Q: What are the starting sequences?

A: The target is the bacterial guanyl-specific ribonuclease Sa: MSLSSLPVEAQTAQRLIHAGGPFPYSKDGIVFGNRERLLPRHPRGYYREYTVQTPGSRDRGARRIVCGGQQATAPEACYYTDDHYASFRLIAQ

The binder is a nanobody: QVQLVESGGGLVQVGGSLRLSCVVSGSIFDGYRIGWYRQAPGKRREMVADISGDGDTYYAGSVKGRFTISRDNAKKTSYLQMNNVKPEDTGVYYCRLPSRTSYWGQGTQVTVSS

Numbering runs sequentially along each chain, with no antibody scheme. All structures and outcomes here are computed, and none has experimental confirmation.

Q: How does the nanobody sit?

A: It lies across target loops. In CDR1, Tyr32 rests against target Glu36, while Arg33 hydrogen-bonds to that residue through backbone and leans on target Tyr85. CDR2's Asp50 and Tyr58 and framework Met47 gather around target His84. Framework Lys64 forms a salt bridge with target Asp59. In CDR3, Arg96 pairs with target Asp83, and Pro98 meets target Ala86.

Each step makes swaps in the reference, the best nanobody so far, and is compared with it.

Q: Tyr58 lies against target Gly61, Ala62 and His84. Is Tyr58Asp a predicted upgrade or downgrade for binding?

A: A downgrade. The complex cannot be modelled reliably. A short, charged aspartate probably fails to cover the surface that suits a broad aromatic ring.

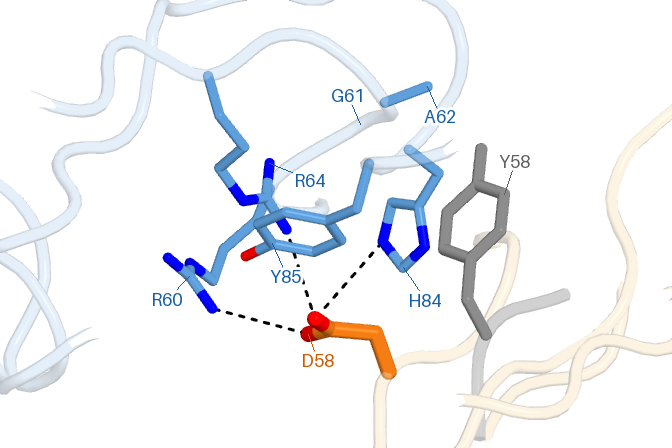
Tyr58Asp near target Gly61, Ala62 and His84, with the old side chain gray, the new one orange and target residues blue. The close-ups each come from a single predicted structure, whose polar contacts are dashed; the description keeps to bonds found in a majority of the models.

Q: Tyr58Leu/Arg96Trp replaces that same ring and the arginine paired with target Asp83. Does it favour or disfavour predicted binding?

A: It disfavours it, and the nanobody's placement becomes uncertain. Leucine lacks the flat ring and tryptophan cannot form the salt bridge, so either loss could be responsible.

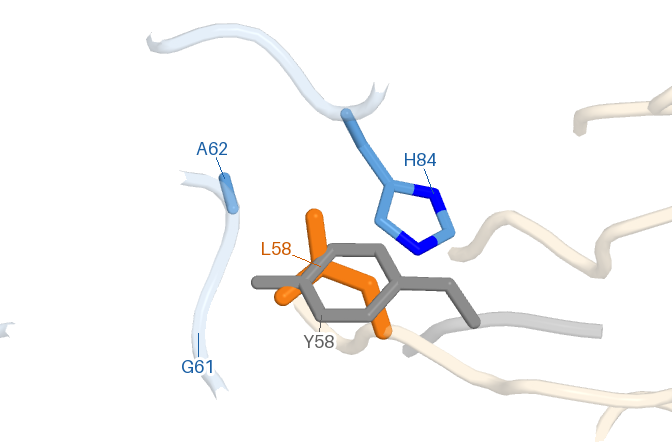
Tyr58Leu beside target Gly61, Ala62 and His84.

Q: Pro98 touches target Ala86. Is the target expected to be held more firmly with Pro98Ile?

A: Yes, more firmly, and this becomes the reference. Ile98 still meets target Ala86. Its branched hydrocarbon may fill the space better, or removing proline may let CDR3 settle differently.

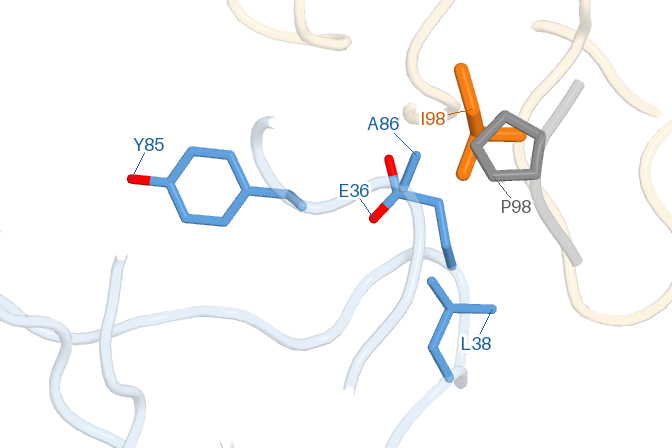
Pro98Ile among target Glu36, Leu38, Tyr85 and Ala86.

Q: Arg33 now hydrogen-bonds to target Glu36 and His84 and leans on Tyr85, while Arg96 only grazes target Ala86. If I introduce Arg33Lys/Arg96Met, does predicted binding go down?

A: Yes, it drops sharply, with no dependable binding arrangement. Lysine keeps the charge but lacks arginine's flat, hydrogen-bonding tip, and methionine removes a charge. Their shares of the loss cannot be separated.

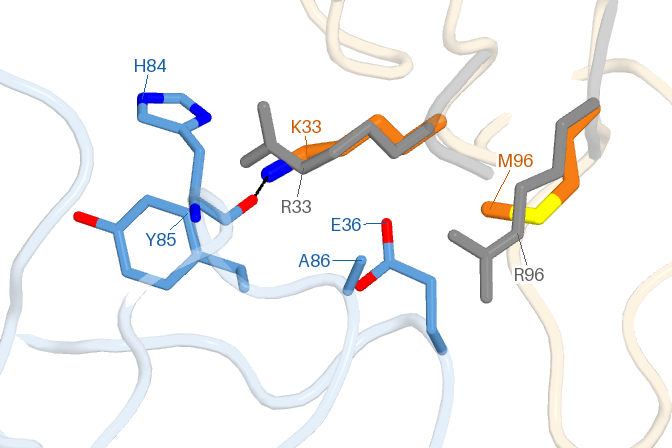
Arg33Lys/Arg96Met with target Glu36, His84, Tyr85 and Ala86.

Q: Ser99 in CDR3 brushes target Glu36 and Leu38. Where does Ser99Gln stand in predicted binding?

A: Behind the reference. Glutamine makes the same faint contacts, so its longer polar side chain seems to find no useful partner.

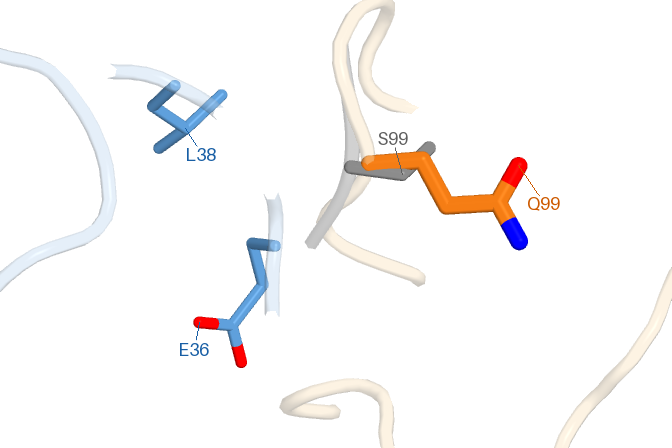
Ser99Gln near target Glu36 and Leu38.

Q: Gly31Pro/Arg33Gly changes a CDR1 glycine that skims target Arg35 and Glu36, plus the arginine touching target Glu36, His84 and Tyr85. Is that a predicted upgrade or downgrade?

A: A large downgrade, leaving no trustworthy placement. Glycine removes the whole Arg33 side chain, and proline restricts the backbone nearby. Either might unsettle CDR1.

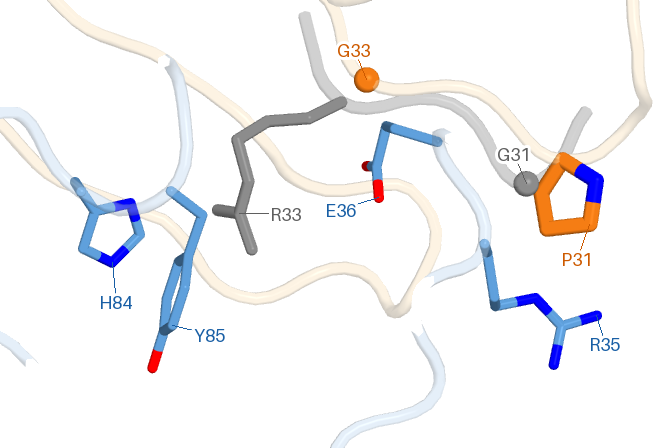
Gly31Pro/Arg33Gly facing target Arg35, Glu36, His84 and Tyr85.

Q: Ile98 sits against target Ala86. Does Ile98Leu favour or disfavour modelled binding?

A: It disfavours it. Leucine keeps that contact, and Arg33 even gains packing against target Glu36, so the contacts don't explain the loss. Isoleucine's branch close to the backbone may fit better.

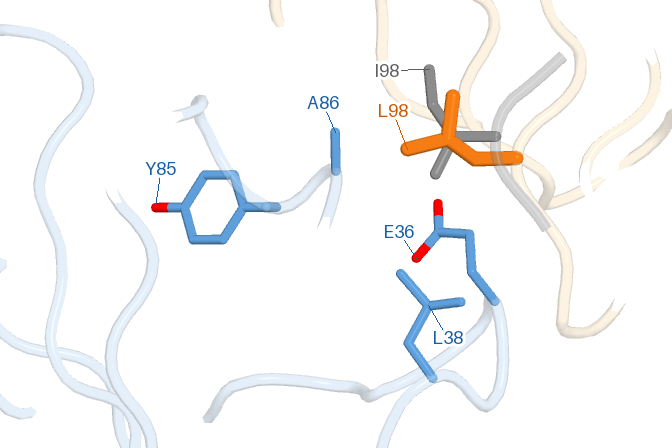
Ile98Leu among target Glu36, Leu38, Tyr85 and Ala86.

Q: Ile34 in CDR1 has no lasting target contact, and Ser99 brushes target Glu36 and Leu38. Is Ile34Val/Ser99Gly expected to hold the target more firmly?

A: No, less firmly. Val34 stays clear and Gly99 still only brushes the target. Arg33 gains packing and a salt bridge with target Glu36, but Tyr32 loses its contact there. Two smaller residues may loosen the loops by more than a new salt bridge repays.

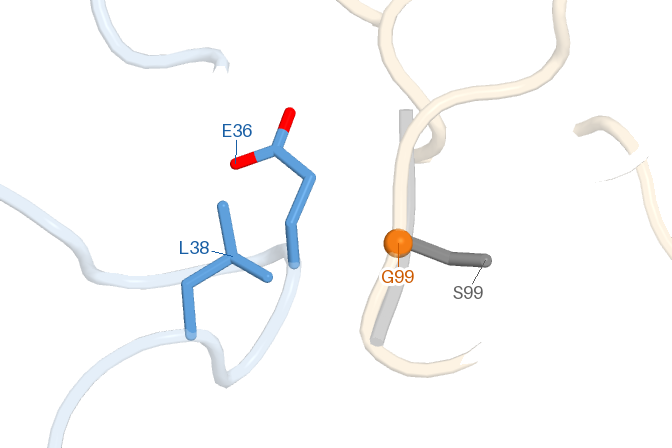
Ser99Gly near target Glu36 and Leu38.

Q: Arg33Lys/Gly53Leu alters the arginine spanning target Glu36, His84 and Tyr85, and a CDR2 glycine without steady contact. Does predicted binding go down?

A: Yes, it drops. Lys33 hydrogen-bonds to the backbone of target His84 but loses the other contacts, while Leu53 finds no partner. Positive charge alone seems a poor substitute for arginine, although the leucine could also contribute.

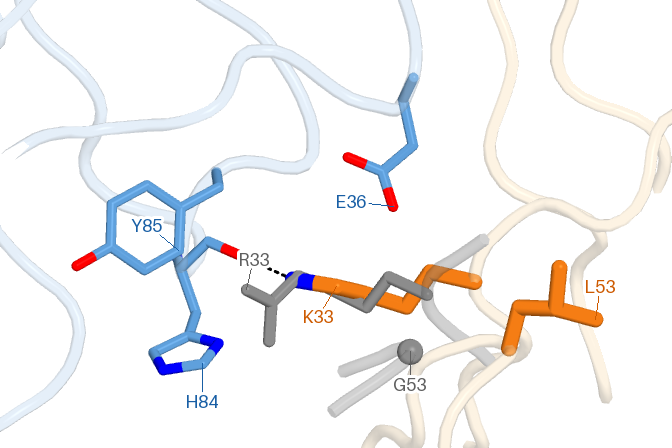
Arg33Lys/Gly53Leu with target Glu36, His84 and Tyr85.

Q: Asp50 touches and hydrogen-bonds to target His84, and CDR3's Arg100 hydrogen-bonds to the backbone of target Arg37. Where does Asp50His/Arg100Phe stand in the predictions?

A: Far behind the reference, with the docking left unresolved. A histidine at 50 may crowd target His84, and phenylalanine's side chain cannot donate a hydrogen bond. Neither swap can be singled out.

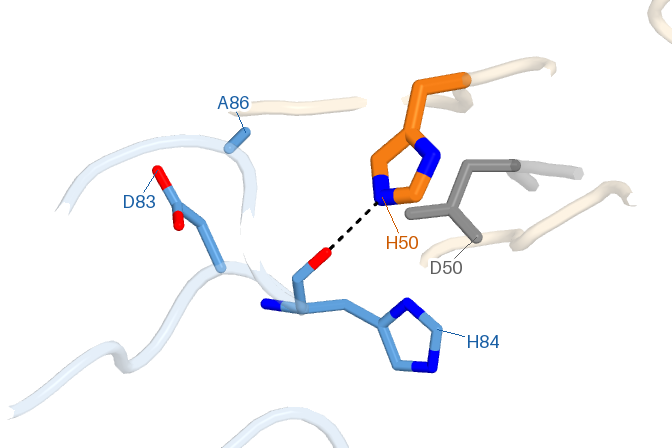
Asp50His near target Asp83, His84 and Ala86.

Q: Tyr58Arg/Arg100Ser replaces the ring over target Gly61, Ala62 and His84, and the arginine reaching target Arg37. Is it a predicted upgrade or downgrade?

A: A large downgrade, with no convincing complex. A flexible, charged arginine probably covers that patch poorly, and serine has little reach. Contacts in two separate places may be lost together.

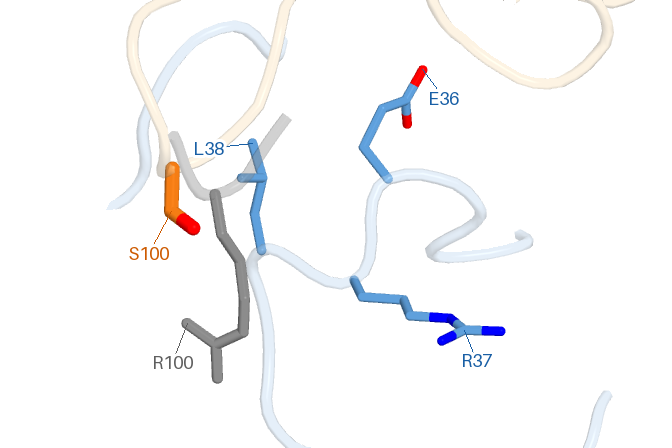
Arg100Ser laid onto the earlier design's pose, near target Glu36, Arg37 and Leu38.

Q: Ser99 still makes only glancing contact with target Glu36 and Leu38. Does Ser99Phe favour or disfavour predicted binding?

A: It favours it and is carried into the reference. Phe99 lies against target Glu36 and Arg37. Ile98 now reaches target Leu38, Arg33 presses on target Glu36, and Tyr32 shifts from that residue to target Arg35. Charged residues have hydrocarbon stems, and a ring can plausibly cover these in a way that serine, glutamine and glycine do not.

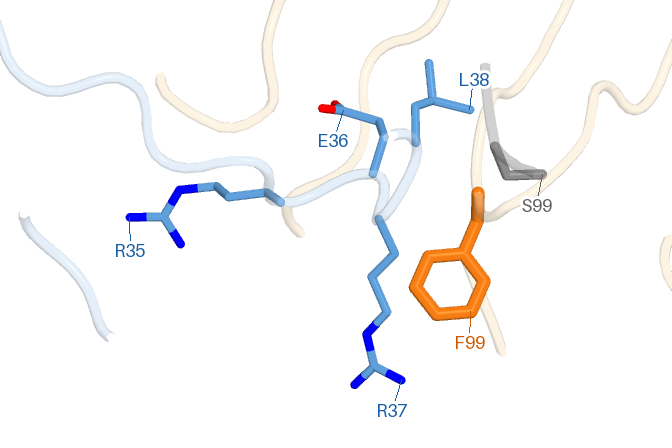
Ser99Phe against target Arg35, Glu36, Arg37 and Leu38.

Q: Thr101 in CDR3 has no steady target contact. Is Thr101Asp expected to hold the target more firmly?

A: No, less firmly. Aspartate also stays clear, so contacts offer no explanation. The new charge or lost branching might alter the loop.

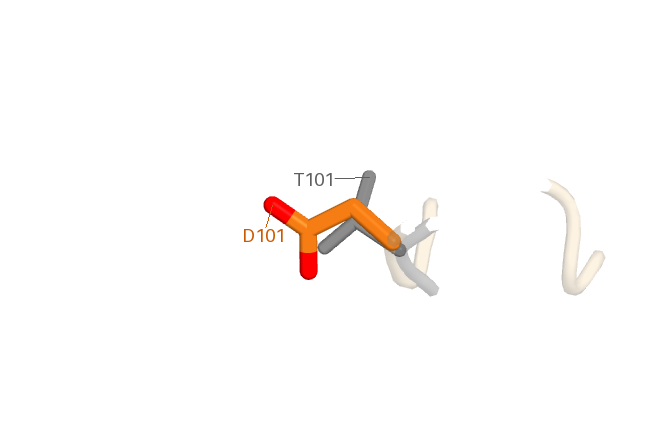
Thr101Asp, with no target residue close enough to be drawn.

Q: Arg33 rests between target Glu36 and Tyr85, keeping its backbone hydrogen bond to the former. If I introduce Arg33Gly alone, does predicted binding go down?

A: Yes, steeply, and no reliable pose remains. This swap is isolated, so losing the arginine is enough. Its side chain probably ties two target loops together, and glycine may also make CDR1 too flexible.

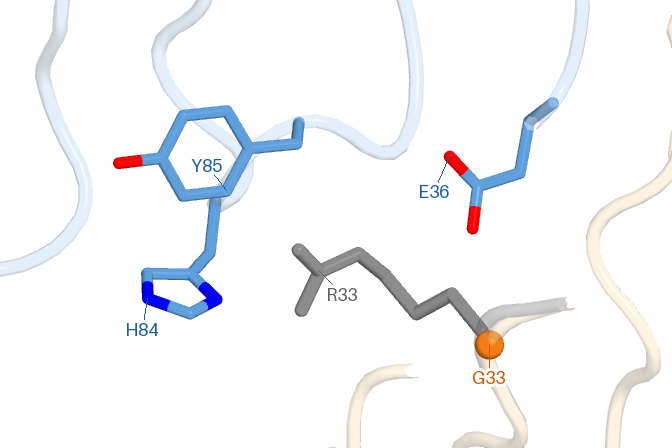
Arg33Gly laid onto the earlier design's pose, near target Glu36, His84 and Tyr85.

Q: Arg33Tyr/Asp54Tyr changes that same arginine and a CDR2 aspartate just within reach of target Arg35. Where does it stand in modelled binding?

A: Far behind the reference, with its position on the target in doubt. Bulk alone seems not to replace Arg33, though losing a negative charge near target Arg35 may matter too.

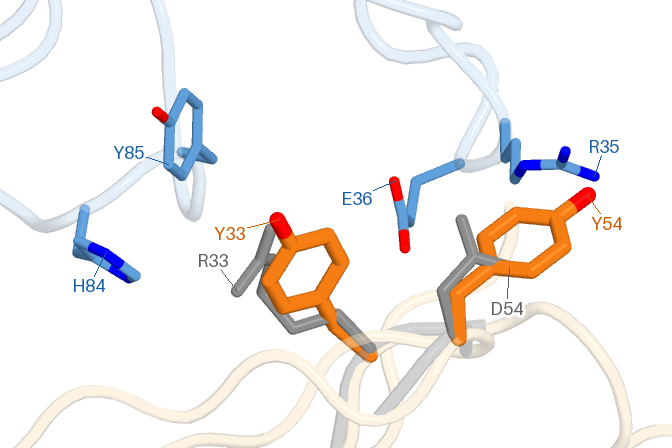
Arg33Tyr/Asp54Tyr laid onto the earlier design's pose, near target Arg35, Glu36, His84 and Tyr85.

Q: Gly31 skims target Arg35 and Glu36, and Thr57 in CDR2 has no lasting contact. Is Gly31Asn/Thr57Asn a predicted upgrade or downgrade?

A: An upgrade, and both swaps join the reference. Asn31 makes a backbone hydrogen bond to target Arg35, the binder's Asp30 settles against that arginine, and Asn57 grazes target His84. CDR1 may be better positioned, but neither swap can claim the gain alone.

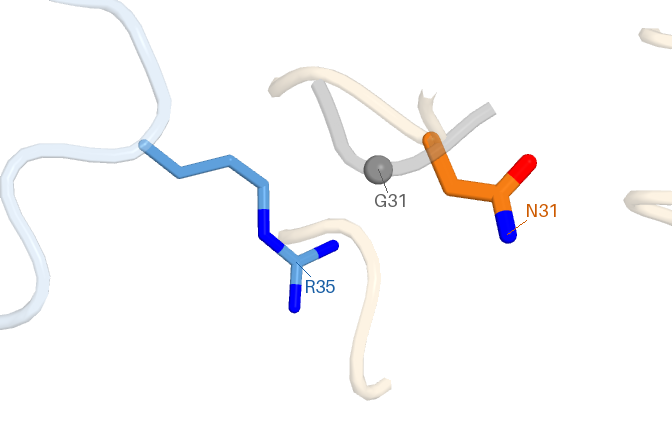
Gly31Asn beside target Arg35.

Q: Asn31 has that backbone bond, and Asp54 now forms a salt bridge with target Arg35. Does Asn31Gly/Asp54Glu favour or disfavour predicted binding?

A: It disfavours it. Gly31 keeps the bond and Glu54 keeps the bridge, but Asp30 loses its contact with target Arg35. The bond therefore doesn't require asparagine. A looser CDR1 or the longer acid could explain the decline.

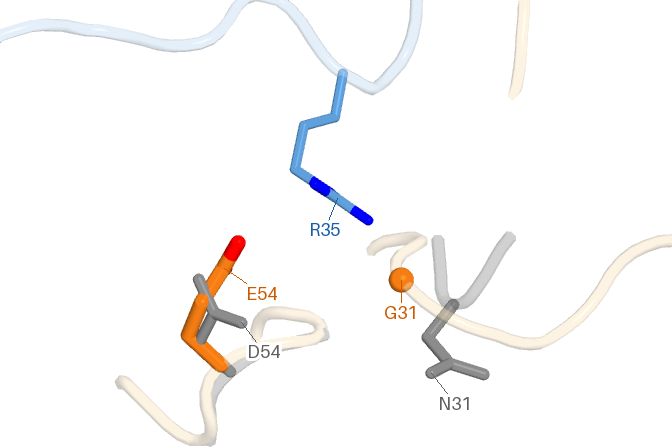
Asn31Gly/Asp54Glu around target Arg35.

Q: Which design is best overall?

A: The one carrying Gly31Asn/Thr57Asn/Pro98Ile/Ser99Phe: QVQLVESGGGLVQVGGSLRLSCVVSGSIFDNYRIGWYRQAPGKRREMVADISGDGDNYYAGSVKGRFTISRDNAKKTSYLQMNNVKPEDTGVYYCRLIFRTSYWGQGTQVTVSS

Its predicted binding is far better than the start's, and its interface is modelled with confidence.

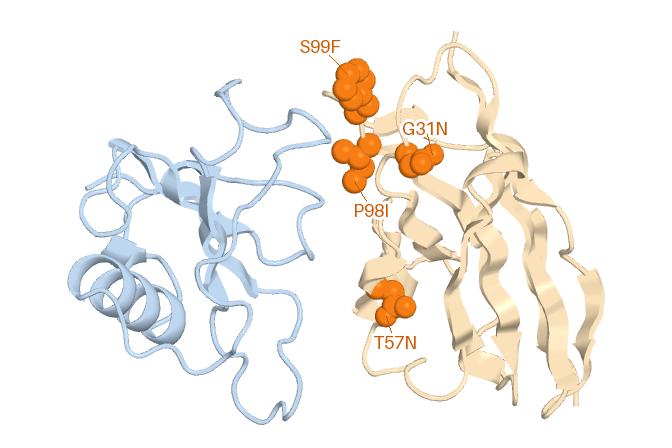
The whole final complex, with the target pale blue, the binder pale orange and side chains that differ from the start as orange spheres.

Q: What does this target want from a binder?

A: The predictions favour a grip on two target loops, Arg35 to Leu38 and Asp83 to Ala86. The binder's Arg33 spans them, and every variant replacing it fares worse.

In CDR3, they favour hydrophobic side chains of particular shapes: isoleucine at 98 against target Glu36, Leu38 and Ala86, and phenylalanine at 99 against target Glu36 and Arg37. Binder Arg100 adds a backbone-to-backbone bond with target Glu36 and lies against target Arg37 despite their like charges.

Around target His84, they favour keeping the binder's Tyr58 ring and its small, hydrogen-bonding Asp50. Target Arg35 is met by binder Asp30, Asn31, Tyr32 and Asp54. Further salt bridges join binder Asp56 to target Lys27 and binder Lys64 to target Asp59. Evidence for binder positions 31, 50, 54, 57 and 100 comes only from paired swaps, and positions 30, 32, 56 and 64 are never varied.

The predictions argue against replacing Arg33, removing the ring at 58, or using leucine at 98, glutamine at 99 or aspartate at 101. Even conservative swaps deserve caution, since a variant can keep its contacts and still lose predicted binding.